# Fitting a helical minibinder to a Rieske protein

How does a small helical protein hold on to a surface where greasy side chains, exposed backbone and charges lie side by side? Covering a nonpolar group releases water, but covering a polar one takes away partners that must be replaced. That was the problem posed by our target, a Rieske (2Fe-2S) protein from an unclassified Methylobacterium; the sequence may represent just one domain.

Target sequence: MMASTEVLLGFIDQIPVGEGRTFRVADLEIAVFHTAEGAVYATQAFCPHRQGPLADGLLGGTTLMCPLHDRTFDLRSGCGTSHEQLGLATYPTRVSDGEIWLHPVPSPAREAAE

Starting binder, 67 residues: PTIEEIVRRIFIKHFKEFRRTGDVLRFADDFERELSEALGDRAEEFMESPEGDRLMIRLFREEKRLR

The two are predicted to dock like this:
Amino acid sequence: MMASTEVLLGFIDQIPVGEGRTFRVADLEIAVFHTAEGAVYATQAFCPHRQGPLADGLLGGTTLMCPLHDRTFDLRSGCGTSHEQLGLATYPTRVSDGEIWLHPVPSPAREAAE
Amino acid sequence: PTIEEIVRRIFIKHFKEFRRTGDVLRFADDFERELSEALGDRAEEFMESPEGDRLMIRLFREEKRLR
């Protein structure tokens, strides 16, 4: 059943607006962000440059800044906004009844390359 | 003042503006610019060091807790 592949992460209330949290899903670590528009985005937990914990970074709109360096990313596509060669894997998510559901098959960042 | 005290002061200054604007890219540019002005070549050395890494994570966590 295709519908059985989603994983419950928890309640959206766990993540204050403008912030992210890291979740462990089986052997994956995934950062989940709650934007001011009320959307939720999920990415790999660690920055590809120096493994910075992305959940600790800075979020404005859908732009994410890694906490360790000035690397920035578009949460919608995973594409780097400061360095085109670096991007983030993203994971499809949805919110239902205040709960965050994750599809644990990543979308590669290069799919949205320009 | 220590390098960490200088970095913390500059970070907090620009994070205050970020709280008002939500402009991540401006924060990144302004912080880097002022840090380089204050520390010269030592800015890059510190920011690529383990001490720099730990300080930056701590600053983001602390300042996001504050409203």

Every structure and every verdict on binding here came from computation, not experiment.

On the target, the site included the strand residues Leu58, Leu59 and Met65, the loop residues Pro67 and Leu68, and charged groups such as Arg50, Asp56 and Asp70. Each mutant carried one binder substitution and was compared with the best design up to that point, the current lead.

## p.Phe60Leu

We began in the binder's fourth helix, where Phe60 rested against the target's Leu58 and Pro67. Replacing it with leucine was predicted to strengthen binding, and this mutant became the current lead.

Leucine kept both partners, although the binder's Ala28 eased away from target Met65. The contacts alone did not explain the gain; perhaps a smaller, flexible hydrocarbon fitted this spot more comfortably than a rigid ring.

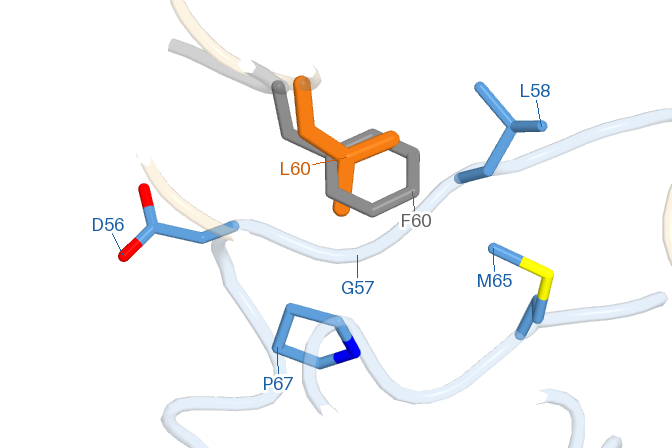
The p.Phe60Leu substitution, with the old side chain in gray, the new one in orange, and target residues including Leu58 and Pro67 in blue. Only one of the repeated predictions is pictured each time, with dashes for its possible hydrogen bonds; the description keeps to bonds found in a majority of the models.

## p.Val24Met

Val24, in the binder's second helix, nestled among the target's Leu58, Leu59, Gly60, Thr63 and Met65. With methionine there, the predicted effect was strongly negative.

Methionine lost the contact with Gly60. Nearby, binder Leu25 let go of target Thr63 and Thr72, and binder Phe27 left Met65. The longer side chain probably propped the helix away from a surface that compact valine could approach closely.

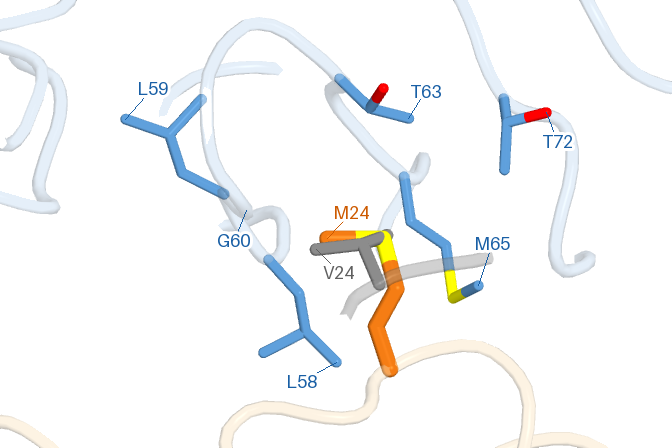
The p.Val24Met substitution with target Leu58, Leu59, Gly60, Thr63, Met65 and Thr72.

## p.Arg61Gln

Back in the fourth helix, the binder's Arg61 formed a salt bridge with target Asp56. A change to glutamine was predicted to be tolerated, with no real gain, so the lead stood.

Glutamine only grazed Asp56. The bridge may have been worth little because water competes well for exposed charges.

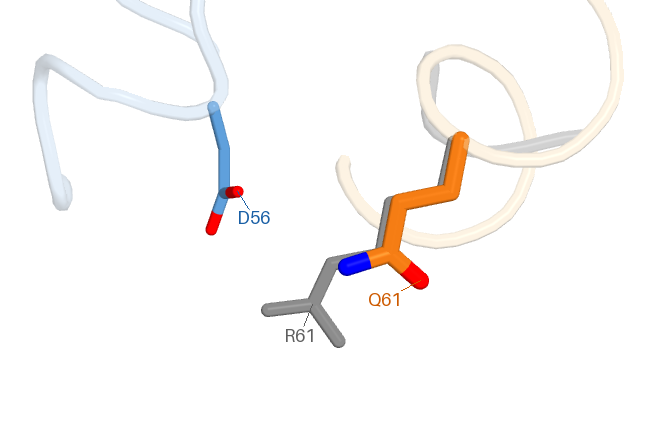
The p.Arg61Gln substitution beside target Asp56.

## p.Ala28Asn

Ala28, in the binder's second helix, made only glancing contact with the target's Met65, Asp70 and Thr72. Asparagine left predicted binding essentially unchanged and was not kept.

The larger side chain did settle against Met65 and Asp70. Presumably the cost of partly burying a polar amide offset whatever the closer contact offered.

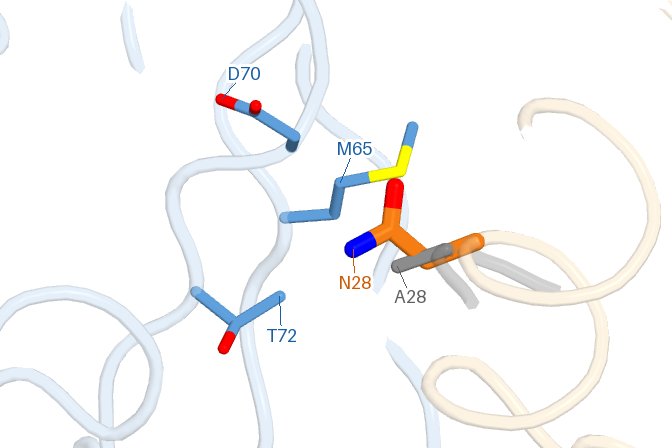
The p.Ala28Asn substitution with target Met65, Asp70 and Thr72.

## p.Phe18Tyr

In the first helix, the binder's Phe18 leaned on target Leu58. Tyrosine, which adds a hydroxyl to the ring, had a neutral predicted effect, and phenylalanine stayed.

Tyrosine retained Leu58, reached Leu59 and hydrogen-bonded to that residue's backbone. Elsewhere, binder Phe31 met target His69, and binder Met47 gained a backbone hydrogen bond with Arg50. Why no benefit? A new hydrogen bond often merely replaces one to water, which may have happened here.

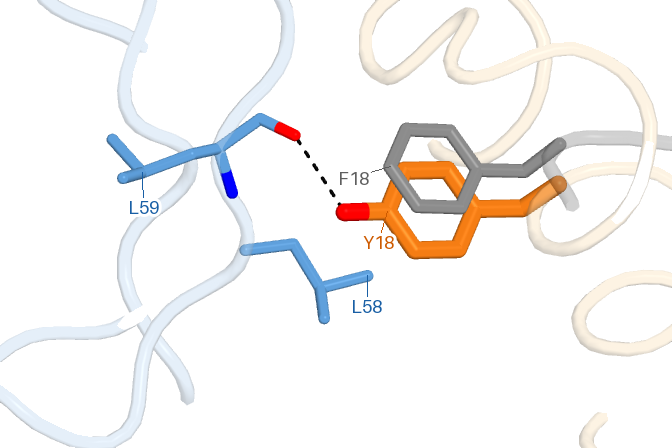
The p.Phe18Tyr substitution with target Leu58 and Leu59.

## p.Leu60Lys

The current lead's Leu60 lay against target Leu58 and Pro67. Putting lysine there was predicted to weaken binding severely.

On paper it looked respectable: lysine kept both contacts and hydrogen-bonded to the backbone of target Cys66 and Pro67. Binder Ala28 regained Met65, while binder Lys64 lost its bond to the Asp56 backbone. The likely trouble was a charge buried in nonpolar surroundings, a cost that backbone hydrogen bonds could not repay.

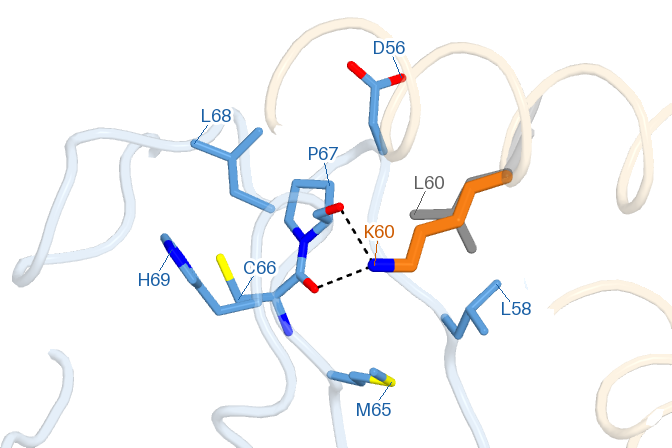
The p.Leu60Lys substitution among target residues including Leu58, Cys66 and Pro67.

## p.Asp53Leu

Asp53, in the binder's fourth helix, paired with target Arg50 in a salt bridge and also touched Leu68. Exchanging it for leucine was predicted to make little difference, and the lead was retained.

Leucine kept Leu68 but gave up the bridge. The binder's Glu48 then formed its own salt bridge to Arg50 in place of a backbone hydrogen bond. Binder Met47 reached target His69, and binder Ile57 lost Leu68. These rearrangements may have roughly cancelled.

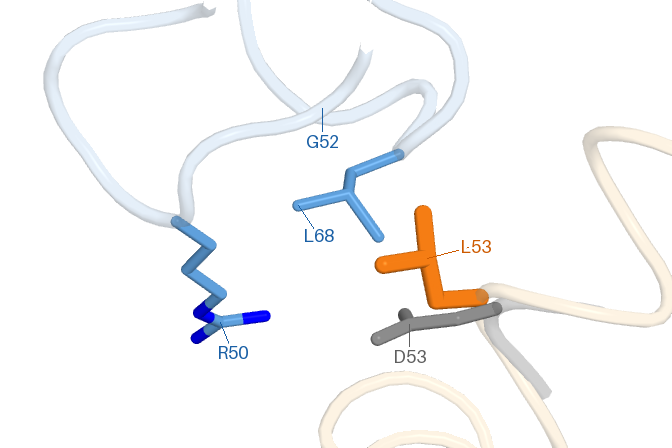
The p.Asp53Leu substitution with target Arg50, Gly52 and Leu68.

## p.Arg67Glu

At the binder's C-terminus, Arg67 made a salt bridge with target Glu19. Reversing the charge with glutamate was predicted to be tolerated, though it did not displace the lead.

Glutamate found no lasting partner, while binder Ile57 picked up target Asp56. A mobile chain end can probably turn toward solvent at little cost.

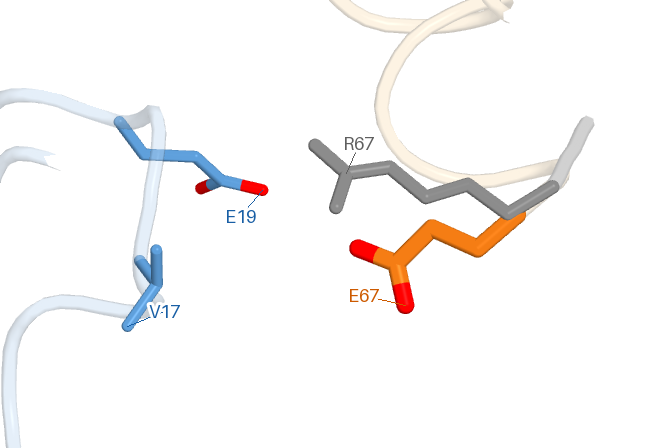
The p.Arg67Glu substitution with target Val17 and Glu19.

## p.Ile57Phe

The binder's Ile57, in the fourth helix, sat against target Pro53 and Leu68. Phenylalanine at this position was predicted to be damaging.

The ring kept Leu68 but traded Pro53 for Asp56 and Pro67, and the salt bridge from binder Arg61 to Asp56 disappeared. Since glutamine at 61 had shown that bridge to be dispensable, an awkward fit of the bulky ring seemed the better explanation.

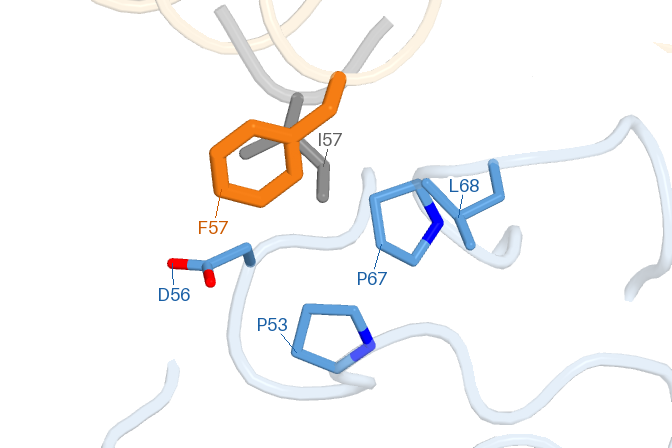
The p.Ile57Phe substitution with target Pro53, Asp56, Pro67 and Leu68.

## p.Glu32Pro

Glu32, in the binder's second helix, held its negative charge near that of target Asp70. For proline, the predicted effect was negligible, and glutamate remained.

Proline touched Asp70, and binder Ala28 regained Met65. Either the repulsion had been mild, or relieving it was offset by proline's tendency to strain a helix.

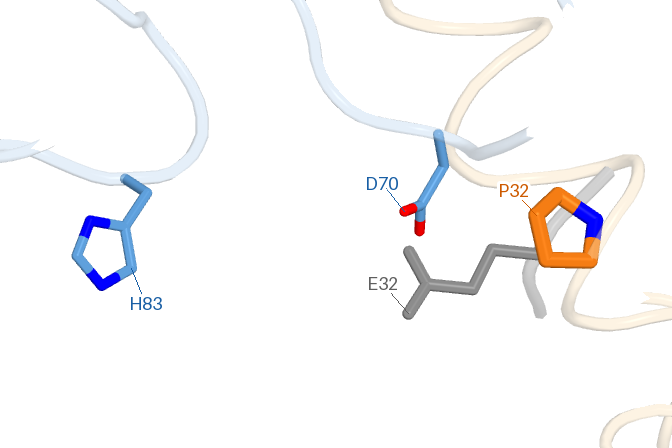
The p.Glu32Pro substitution with target Asp70 and His83.

## p.Phe18Asp

We returned to the binder's Phe18 and its contact with target Leu58. Aspartate in its place was predicted to weaken binding.

The short carboxylate scarcely reached Leu58. It most likely left uncovered a nonpolar surface that the ring had shielded from water.

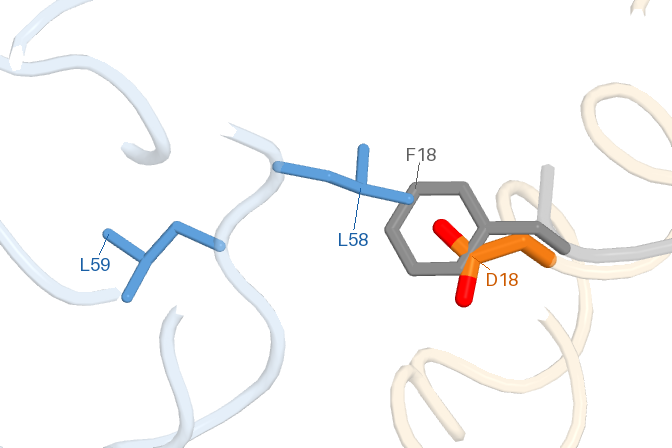
The p.Phe18Asp substitution with target Leu58 and Leu59.

## p.Phe18Ile

Another mutant replaced that same ring, the partner of target Leu58, with isoleucine. The predicted effect was negative.

Isoleucine still touched Leu58, so the contacts offered no clear explanation. Being hydrophobic was apparently not enough, and the breadth of an aromatic face may have mattered.

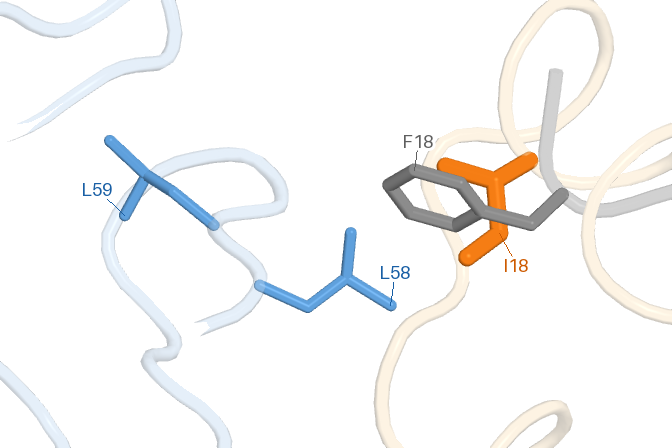
The p.Phe18Ile substitution with target Leu58 and Leu59.

## p.Phe15Met

About one helical turn earlier, the binder's Phe15 also pressed on target Leu58. Here methionine was predicted to be advantageous, and the mutant became the current lead, carrying both Met15 and Leu60.

Methionine preserved the Leu58 contact, and binder Lys64 recovered a hydrogen bond to the backbone of target Ala55. A flexible side chain may have let the helices settle better around Leu58, though so small a change in contacts could not establish that.

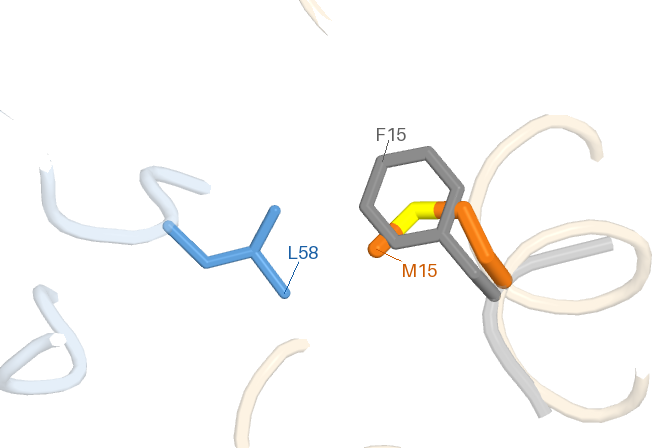
The p.Phe15Met substitution beside target Leu58.

## p.Leu60Val

In this lead, binder Leu60 still spanned target Leu58 and Pro67. Shortening it to valine was predicted to be highly damaging.

Valine held Leu58 but fell short of Pro67, and binder Val24 lost target Leu59. New contacts, from binder Ala28 to Met65 and from binder Phe31 and Met47 to His69, did not compensate. Valine probably left a gap that leucine and phenylalanine had both filled.

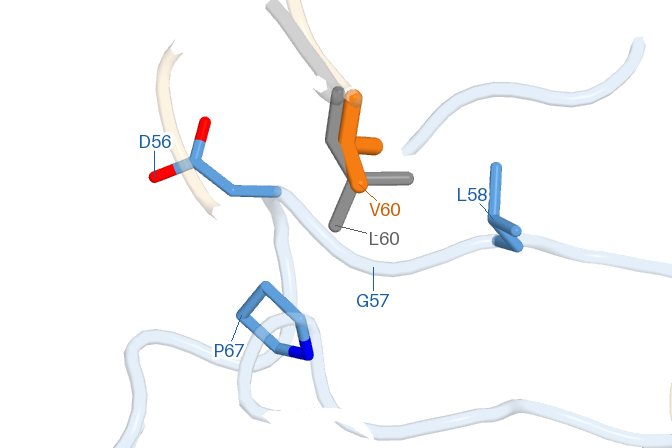
The p.Leu60Val substitution with target Asp56, Gly57, Leu58 and Pro67.

## p.Glu32His

The binder's Glu32 still sat near the similarly charged target Asp70. Histidine neither strengthened nor weakened predicted binding appreciably, and it was not adopted.

It made no persistent contact with the target. Together with the proline result, this suggested that the repulsion had cost little.

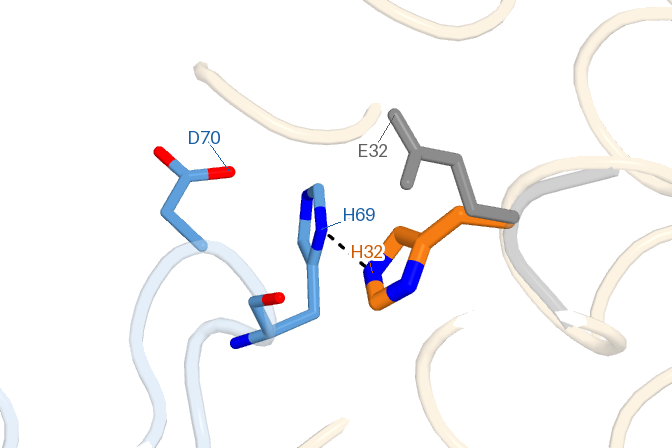
The p.Glu32His substitution with target His69 and Asp70.

## p.Phe18Leu

Binder Phe18, lying on target Leu58, was then changed to leucine. This substitution was predicted to weaken binding.

Like isoleucine, leucine kept the contact without matching the ring. Only tyrosine had equalled phenylalanine here, which pointed to a preference for a broad aromatic side chain.

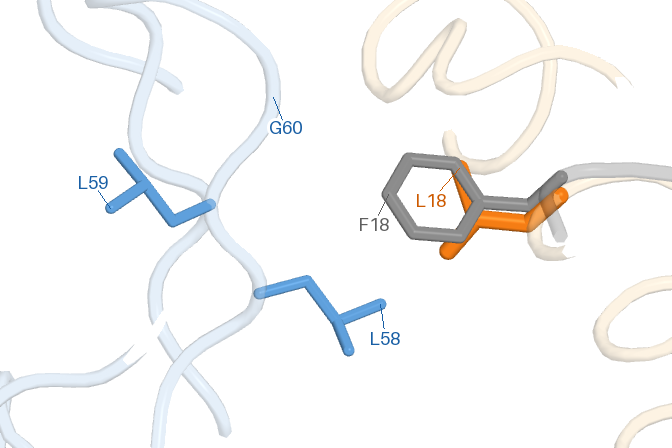
The p.Phe18Leu substitution with target Leu58, Leu59 and Gly60.

## The resulting design

The best design overall carried p.Phe15Met and p.Phe60Leu. It was predicted to bind far better than the starting binder, and its interface was modelled with confidence.

Final sequence: PTIEEIVRRIFIKHMKEFRRTGDVLRFADDFERELSEALGDRAEEFMESPEGDRLMIRLLREEKRLR

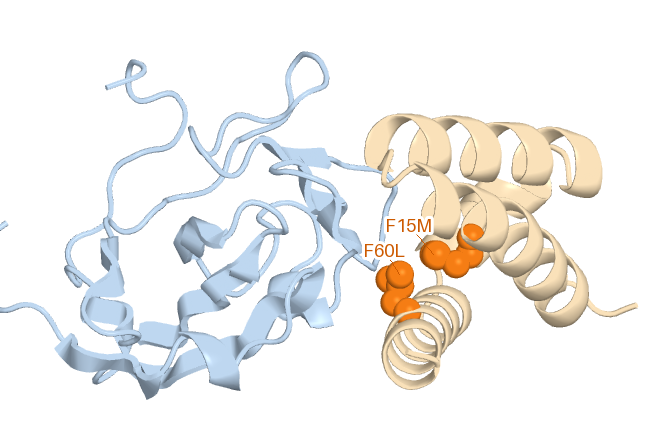
The whole final complex, with the target in pale blue, the binder in pale orange and the side chains that differ from the start as orange spheres.

## What this target wanted

The predictions favored a closely fitted nonpolar cluster around the target's Leu58, extending to Met65, Pro67 and Leu68. On the binder, that meant flexible methionine at 15, an aromatic ring at 18, compact valine at 24, isoleucine rather than phenylalanine at 57, and leucine at 60, long enough to reach Pro67. Binder Leu25 and Phe27 also lined the interface but were never varied.

The binder's positions 28, 32, 53, 61 and 67 tolerated the substitutions tried, and no single salt bridge tested appeared essential. What the predictions advised against was a charge at 18 or 60, an aliphatic replacement for the ring at 18, extra bulk at 24 or 57, and too short a side chain at 60. Above all, they favored the right shape in that nonpolar cluster over extra polar contacts.